# Side-chain replacements in a nanobody against a Dactylosporangium GNAT family protein

A glutamate partway along a helix is the most distinctive residue of this site on a GNAT family protein from Dactylosporangium. It lies between an aspartate one turn earlier and a nonpolar stretch of valine, glycine and leucine. All structures and effects on binding described here were computed, and none was tested experimentally.

Target sequence: MVDAVPLPAPVPLPGGATLRPLELADAAALLDVQERNREHLRRATPMQPDSFWTLDGQRDRLETQVGRNLAGEALGCAIVRDGRILGCVTLSGIVRGPFRSTSLGYWIDAAEQGKGLTSAAVAAACRLADEHLGLHRIEASTNVDNLASQRVLARNGFERIGAARDYLFLDGAWRDSLLFQRILNDRQPAAGSA

Starting nanobody sequence: QVQLVESGGGLVQAGGSLRLSCAASGSISRINLFGWYRQAPGKQRELVATIYSNGHALYADSVKGRFTISRDNAKNTVYLQMNSLKPEDTAVYYCRHRDLDTDDGPPYWGQGTQVTVSS

The two are predicted to dock like this:
């Protein structure tokens, strides 16, 4: 049996929103928000197969994400308000032991930009990485021209650690990225807790 | 490639019990799920219960408290214990499996086993 990490309790966000782990029942809400934001998200997300834009495809993706969450190999969360999904925040690439790090990704509904919600959700994700997952370090990357995301990271105490040429294949080309990290704590890992 | 074989279906009186089994063979990933679905005549196939490789289980509201899904990872076998059966539980029951190591792995289905609950 795969050892499980308990899922975290929902975290309140400003404006009546909540950050919570993704659930299998989220498929329709995810399809709706991603379809409405298809062009908005295209430049910052990997190319998606045709099945991505179907309800069954979203259900399959959620089955995978929920499984990874339950296994403690990721923590994919939705930003929810009034039964609607406004965006997602994902901790992925979790490596324990002396690295004790994860990668942060997020996106928000275009209609919800400029309201401080993304920054609050990232702050909540950092607390979850630190306190719930027991991690030391969180990293993120963003396109060189994505000033909004860079501001969110800066407001959340991320420091720029470098630039990576041809880092990700997005929107038909290899794109340059800025690399960021945040050190969450100075706790020492317990011996044999790798 | 995963192959699924259901067994344990049959005819039972209302209030009775049945236990379905789903034996899986082939290459099973570390992170995976099994599920039971059912299809009554003239209706769409519906989820009954799902169980992840770590034992976490989810149930449809219509069966909560009456049905229990479990798995034996050593035998790659999934069970559905069905208690307090009702005529509306009559359906063909299908086992479903997905490997969750990839985002887009296709589901595998068994052939189905008939459950008939008489009043």
């Amino acid at each position: 049996m795969v050892d499980a990490v308990p899922l975290p309790a929902p975290v309140p966000l400003p404006g009546g929103a909540t950050l919570r782990p993704l659930e299998l029942a989220d498929a329709a809400a995810l399809l709706d928000v991603q379809e409405r934001n298809r062009e908005h998200l295209r430049r910052a997300t990997p190319m998606q197969p045709d099945s991505f834009w179907t309800l069954d495809g979203q259900r399959d993706r959620l089955e995978t994400q929920v499984g990874r969450n339950l296994a403690g190999e990721a923590l994919g969360c939705a930003i929810v308000r009034d039964g609607r999904i406004l965006g997602c925040v994902t901790l992925s690439g979790i490596v324990r032991g002396p690295f004790r790090s994860t990668s942060l990704g997020y996106w928000i509904d275009a209609a919800e930009q400029g309201k401080g919600l993304t920054s609050a959700a990232v702050a909540a994700a950092c607390r979850l990485a630190d306190e719930h997952l027991g991690l030391h370090r969180i990293e993120a990357s963003t396109n060189v021209d994505n000033l909004a995301s860079q501001r969110v990271l800066a407001r959340n105490g991320f420091e720029r650690i470098g630039a990576a040429r041809d880092y990700l294949f997005l929107d038909g080309a290899w794109r340059d990225s800025l690399l960021f990290q945040r050190i969450l704590n100075d706790r020492q890992p317990a011996a044999g807790s790798a | 490639q995963v192959q699924l074989v259901e067994s344990g279906g049959g005819l039972v009186q209302a209030g009775g019990s049945l236990r379905l089994s789903c034996a899986a063979s082939g290459s099973i990933s570390r992170i995976n799920l099994f599920g039971w679905y059912r299809q009554a005549p003239g209706k769409q196939r519906e989820l009954v219960a799902t169980i992840y490789s770590n034992g976490h289980a989810l149930y449809a509201d219509s069966v909560k408290g009456r049905f229990t899904i479990s798995r034996d990872n050593a035998k790659n076998t999934v069970y559905l214990q069905m208690n307090s059966l009702k005529p509306e539980d009559t359906a063909v029951y299908y086992c479903r499996h997905r490997d969750l190591d990839t985002d887009d792995g296709p589901p595998y289905w068994g052939q189905g086993t008939q459950v008939t609950v008489s009043s």

Residues are numbered sequentially along each chain, not by an antibody scheme. Each round made several replacements in the nanobody and was compared with the reference, the best design up to that point. Target residues are identified as such; all others belong to the nanobody.

## Round 1: Y52R + R98H + T102Q

Y52, in CDR2, lay against target V66, G67 and L70. In CDR3, R98 formed a salt bridge with target E63 and hydrogen bonds to target T64 and the D60 backbone, while T102 grazed target T64 and R68.

The result was a large predicted loss, and the variant could not be placed reliably on the target. Arginine probably suited the nonpolar patch poorly, and the shorter, mostly neutral histidine was unlikely to reproduce the interactions of R98.

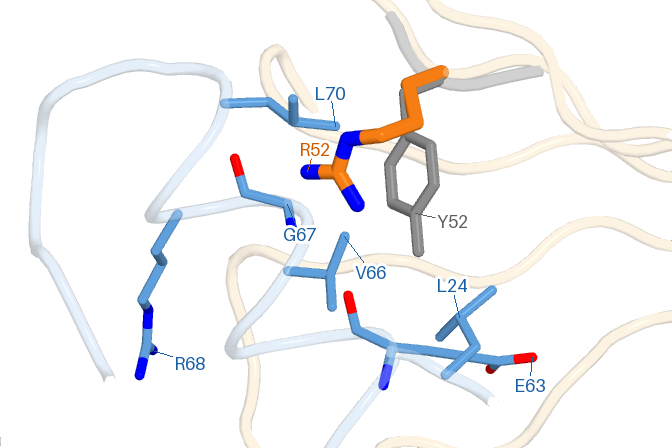
Y52R (old side chain gray, new orange) is laid onto the reference pose beside target V66, G67 and L70 (blue). Throughout, dashed lines are the polar contacts of just the one model drawn; the text counts only contacts that most of the models share.

## Round 2: R30A + L33Q + Y52M

In CDR1, R30 paired with target E73 and L33 rested against target E63. Y52 covered the nonpolar patch.

This combination was predicted to be very harmful, leaving no dependable model of the complex. Alanine could not form the salt bridge, glutamine made a packing position polar, and methionine lacked a flat ring. Any of these may have contributed.

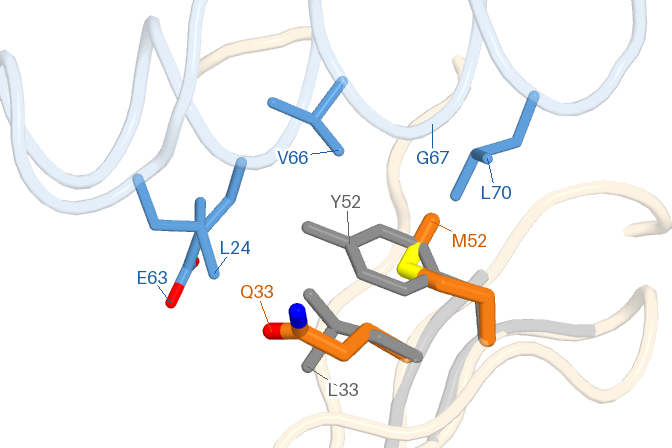
Y52M + L33Q is laid onto the reference pose near target L24, E63, V66 and L70.

## Round 3: L33F + N54E + L58K

L33 contacted target E63. In CDR2, N54 brushed target M1, V2, A4 and L70, and L58 leaned on target L24.

A large predicted loss followed, with the binding orientation uncertain. Two charges had been introduced beside mostly nonpolar surface, where shedding water is costly, and phenylalanine may have been too bulky at position 33.

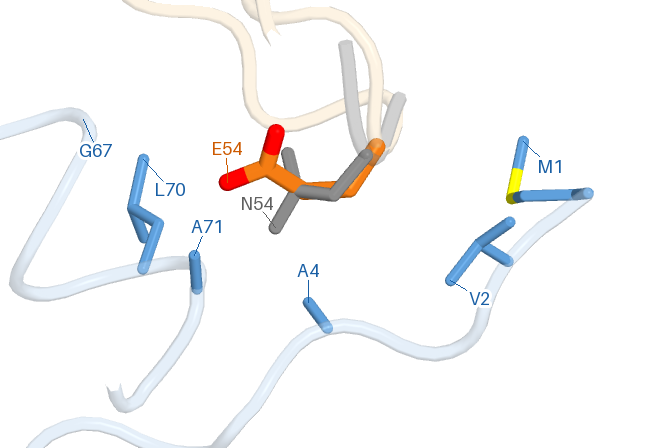
N54E is shown with target M1, V2, A4 and L70.

## Round 4: Y52R + N54R + R98D

Y52 and N54 both bordered target L70, and R98 engaged the acidic target residues D60 and E63.

The replacements were predicted to be strongly harmful, and no credible pose emerged. Aspartate at position 98 would probably be repelled by the acidic pair, while the new arginines brought charge to a region offering mainly hydrophobic contact.

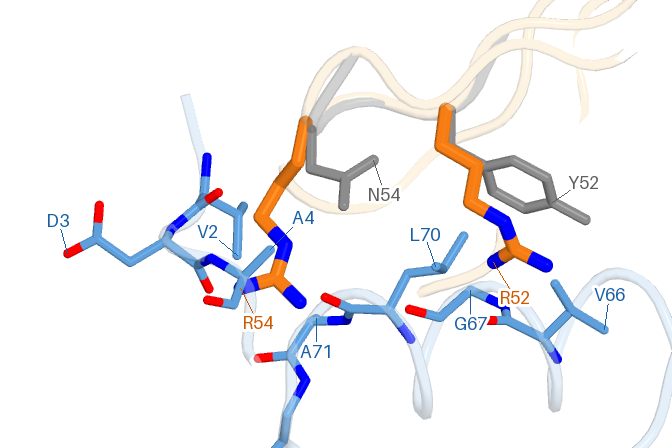
Y52R + N54R is laid onto the reference pose near target V2, A4, V66 and L70.

## Round 5: R30I + Y52N + H56F

R30 supplied the salt bridge to target E73, while Y52 and its CDR2 neighbor H56 shared target L70.

The predicted loss was large, and the interface could not be modeled with confidence. Phenylalanine was a plausible partner for leucine, so the likelier causes were the missing charge at position 30 and the small, polar asparagine at position 52.

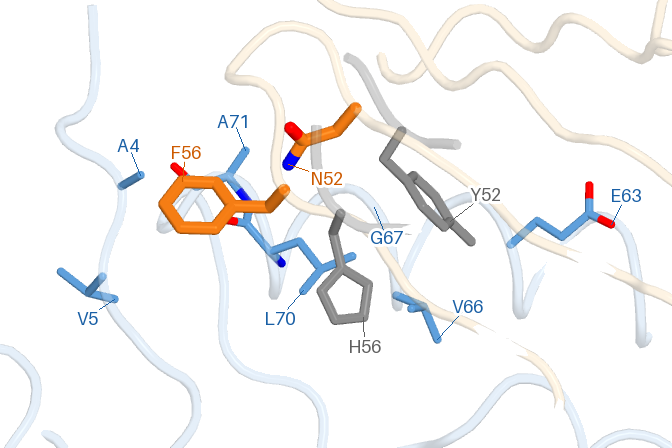
Y52N + H56F is shown with target V66, G67 and L70.

## Round 6: R96L + T102I + D103N

All three positions lay in CDR3. R96 formed salt bridges with target D60 and E63, T102 lightly touched target T64 and R68, and D103 paired with target R68.

Together they were predicted to be highly harmful, and the nanobody had no well-defined placement. Neutralizing R96 and D103 removed charge pairing of both signs, a plausible cause, although their separate contributions were not resolved.

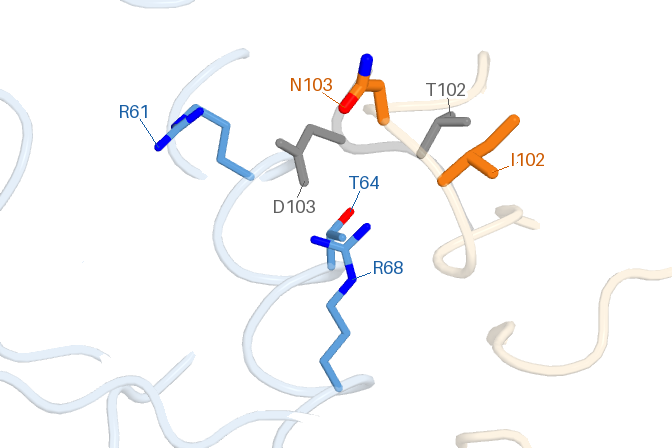
D103N + T102I is laid onto the reference pose beside target R61, T64 and R68.

## Round 7: N54D + R98Q + D103P

N54 sat at the fringe of the target's N-terminus, R98 reached target D60, E63 and T64, and D103 met target R68.

The outcome was a large predicted loss without a trustworthy pose. Glutamine could donate hydrogen bonds but lacked arginine's charge and reach. Proline may also have distorted CDR3.

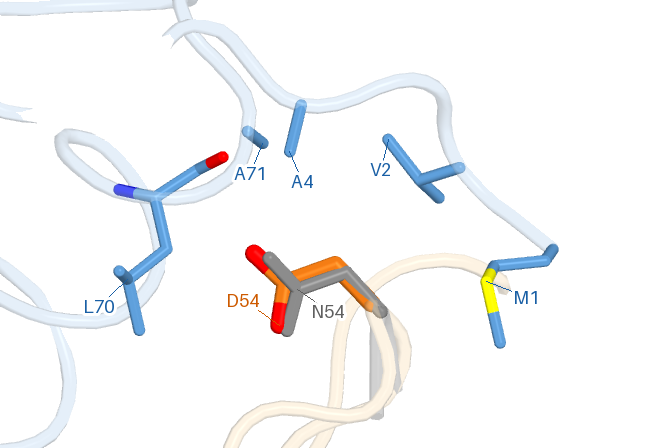
N54D is laid onto the reference pose near target M1, V2, A4 and L70.

## Round 8: G55D + R98Y + L100G

G55, in CDR2, only skimmed target M1. R98 lay against target D60, E63 and T64, and L100, also in CDR3, nestled against the latter two.

This set was predicted to be severely harmful, and its contacts could not be assigned reliably. Tyrosine offered the acidic pair no positive charge, and glycine removed a packing side chain while probably loosening the loop.

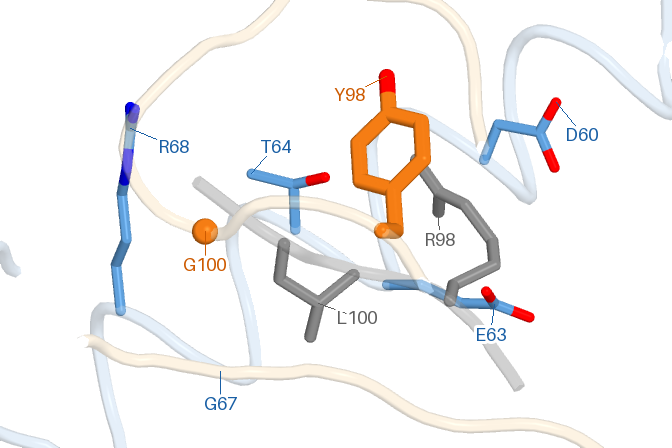
R98Y + L100G is shown with target D60, E63 and T64.

## Round 9: Y52L + R98Y + L100F

Y52 covered target V66, G67 and L70, while R98 and L100 converged on target E63 and T64.

A large predicted loss resulted, with no settled binding mode. All three new side chains were largely hydrophobic, which suggested that nonpolar bulk could not substitute for the charge of R98 or the shapes of the original residues.

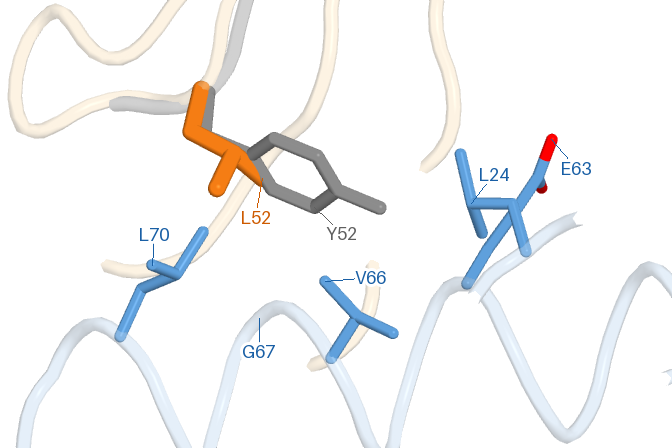
Y52L is laid onto the reference pose beside target L24, V66, G67 and L70.

## Round 10: R30V + H56L + T102D

R30 paired with target E73, H56 rested on target L70, and T102 made marginal contact with target T64 and R68.

The variant was predicted to be very harmful to binding, and its pose was indeterminate. An aspartate near target R68 might have been attractive, but any benefit was apparently outweighed, perhaps by removal of the R30 charge or the H56 ring. The starting design remained the reference.

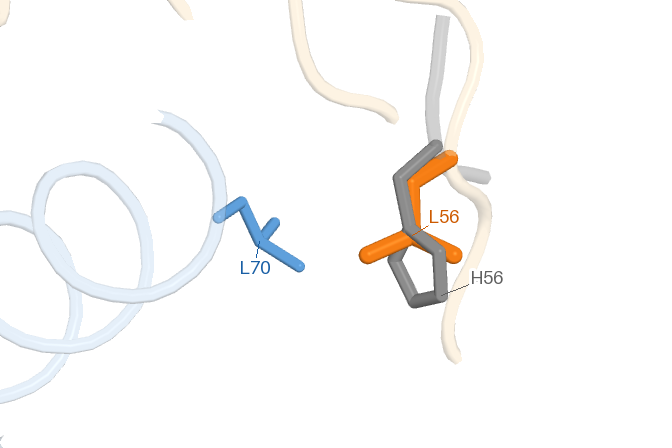
H56L is shown with target L70.

## Round 11: Y52F + L58N + D104Y

Y52 lay on target V66, G67 and L70, and L58 on target L24. D104, in CDR3, had no persistent contact with the target.

This round gave a large predicted gain and became the reference, with all three replacements carried forward. F52 kept the tyrosine's packing partners and added target L24, which N58 only grazed. Y104 hydrogen-bonded to target Q48 and packed against target P49 and R61, and N54 settled onto target L70.

Removing the hydroxyl probably let the ring at position 52 fit its nonpolar surroundings better, while Y104 extended the interface onto a neighboring target loop. Neither effect was tested alone.

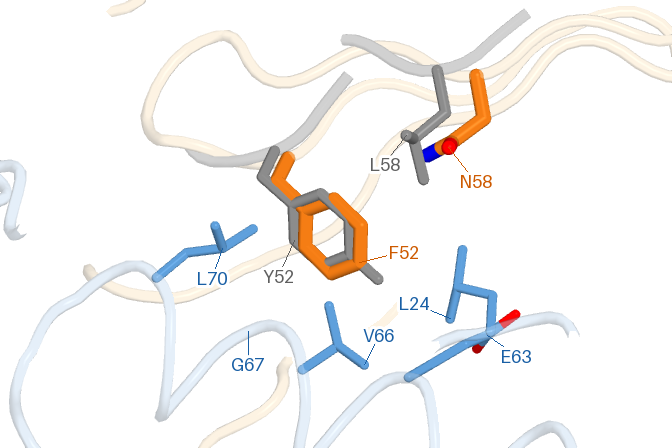
Y52F + L58N is shown with target L24, V66, G67 and L70.

## Round 12: S53N + H56Y + T102S

In the new reference, S53 of CDR2 brushed target V2, H56 lay on target L70, and T102 made a backbone hydrogen bond with target T64.

The replacements were predicted to be harmless but brought no advantage, so the reference was kept. Y56 still covered target L70 and S102 preserved the hydrogen bond, while N53 and R30 lost contact with target V2. Exchanging one ring for another and trimming a methyl group apparently left the important interactions intact.

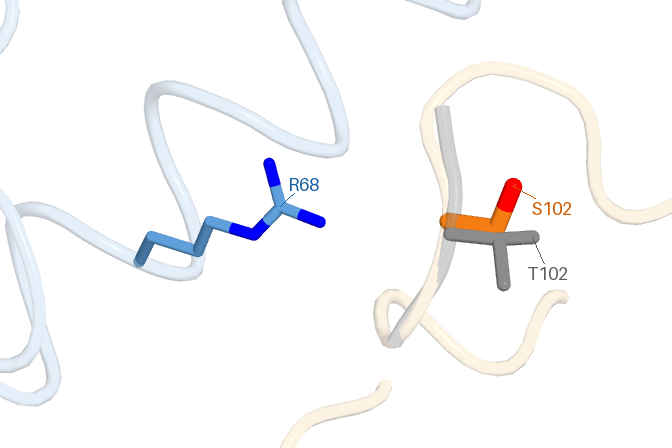
T102S is shown with target R68.

## Round 13: R30I + F52Y + L100I

R30 touched target V2 and paired with target E73. F52 filled the patch formed by target L24, V66, G67 and L70, and L100 contacted target E63 and T64.

The predicted loss was large. I30 made no lasting contact, and neighboring I31 came away from target G67, A71 and E73. Y52 hydrogen-bonded to the target E63 backbone but gave up target L24, which N58 now packed against. I100 retained only target T64. The R30 salt bridge may therefore have helped hold CDR1 in place, although all three replacements cost contacts.

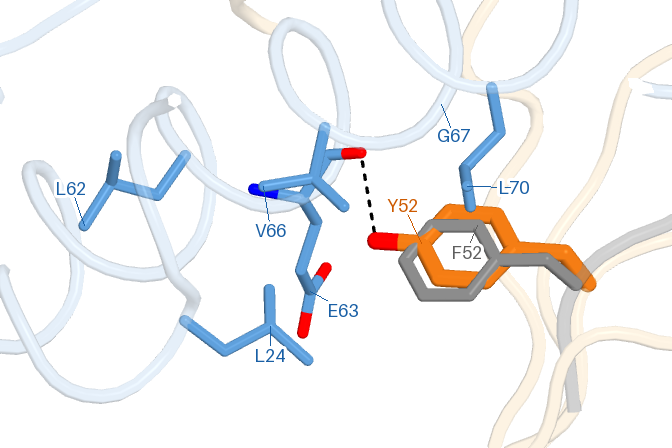
F52Y is shown with target L24, E63, V66, G67 and L70.

## Round 14: F52L + L100A + Y104S

F52 occupied the nonpolar patch, L100 lay against target E63 and T64, and Y104 engaged target Q48, P49 and R61.

Shrinking all three was predicted to be strongly harmful. L52 no longer covered target G67, A100 only skimmed the helix, and S104 lost contact altogether. R30 and I31 left target E73, and H56 left target L70. New packing appeared between I31 and target L70, L33 and target L24, and framework L47 and target R59. The nanobody had probably shifted as the smaller side chains left gaps.

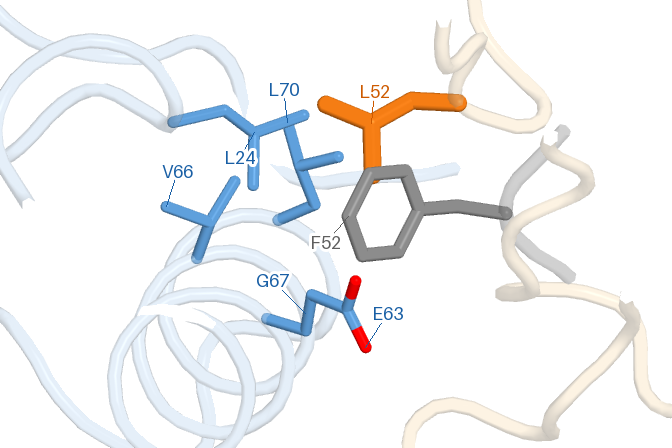
F52L is shown with target L24, V66, G67 and L70.

## Round 15: F52Y + S53D + N58D

F52 packed on the patch that included target L24, while S53 and N58 lightly touched target V2 and L24, respectively.

The set was predicted to be harmful, though less so than in round 14. Y52 again traded target L24 for a hydrogen bond to the target E63 backbone. D53 had no stable contact, D58 still grazed target L24, and packing was lost between R30 and target V2 and between N54 and target L70. The hydrogen bond apparently did not compensate for the lost packing and the added negative charge beside nonpolar surface.

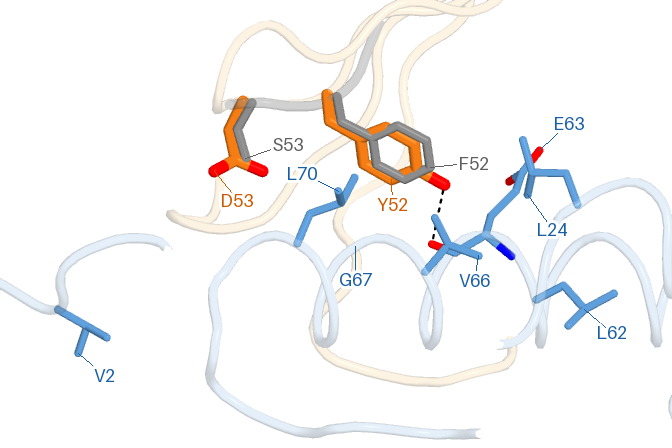
F52Y + S53D is shown with target V2, L24, E63, V66 and L70.

## Round 16: T102S + G105S + P107A

T102 made a backbone hydrogen bond with target T64. G105 and P107, further along CDR3, had no sustained target contacts.

These replacements were predicted to be helpful and were carried into the reference. S102 kept the hydrogen bond, S105 and A107 stayed off the target, and D103 lost its salt bridge with target R68. The contacts did not explain the gain. Because T102S had also appeared in the neutral round 12, a change in loop conformation from G105S or P107A was one possibility.

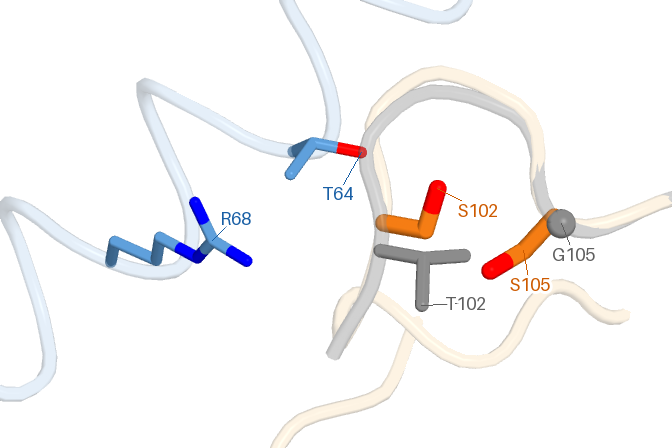
T102S + G105S is shown with target T64 and R68.

## The resulting design

The best design came from round 16 and carried Y52F + L58N + T102S + D104Y + G105S + P107A, a large predicted gain over the start. In its confidently modeled interface, D103 paired with target R61, D101 made a backbone hydrogen bond with target R68, and N58 packed against target L24.

Final nanobody sequence: QVQLVESGGGLVQAGGSLRLSCAASGSISRINLFGWYRQAPGKQRELVATIFSNGHANYADSVKGRFTISRDNAKNTVYLQMNSLKPEDTAVYYCRHRDLDSDYSPAYWGQGTQVTVSS

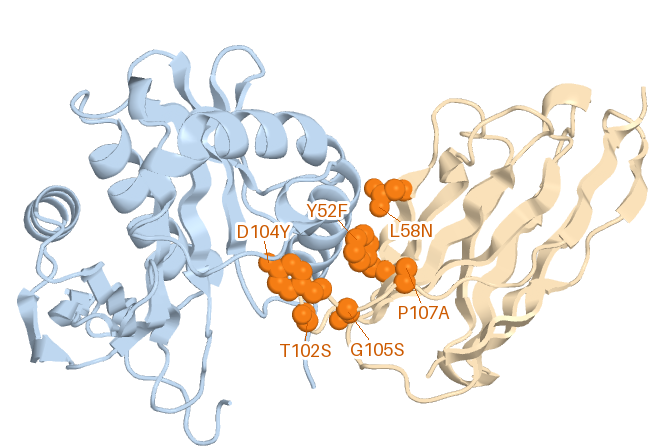
The whole final complex is shown with the target pale blue, the nanobody pale orange, and side chains that differ from the start as orange spheres.

## What the predictions favor at this site

The predictions favor positive charge opposite the target's acidic residues: R96 and R98 against target D60 and E63, and R30 against target E73. They also favor phenylalanine at position 52 on the patch of target L24, V66, G67 and L70, and tyrosine at position 104 reaching target Q48, P49 and R61.

Supporting packing comes from I31, L33, L100 and a ring at position 56, where histidine and tyrosine both appeared acceptable. Serine or threonine suits position 102, and aspartate at position 103 can pair with a nearby target arginine.

Because replacements were always combined, these preferences are inferences. The models argue against removing the three arginines, shrinking the side chains at positions 52, 100 and 104, or adding charge to CDR2 where it faces nonpolar target surface.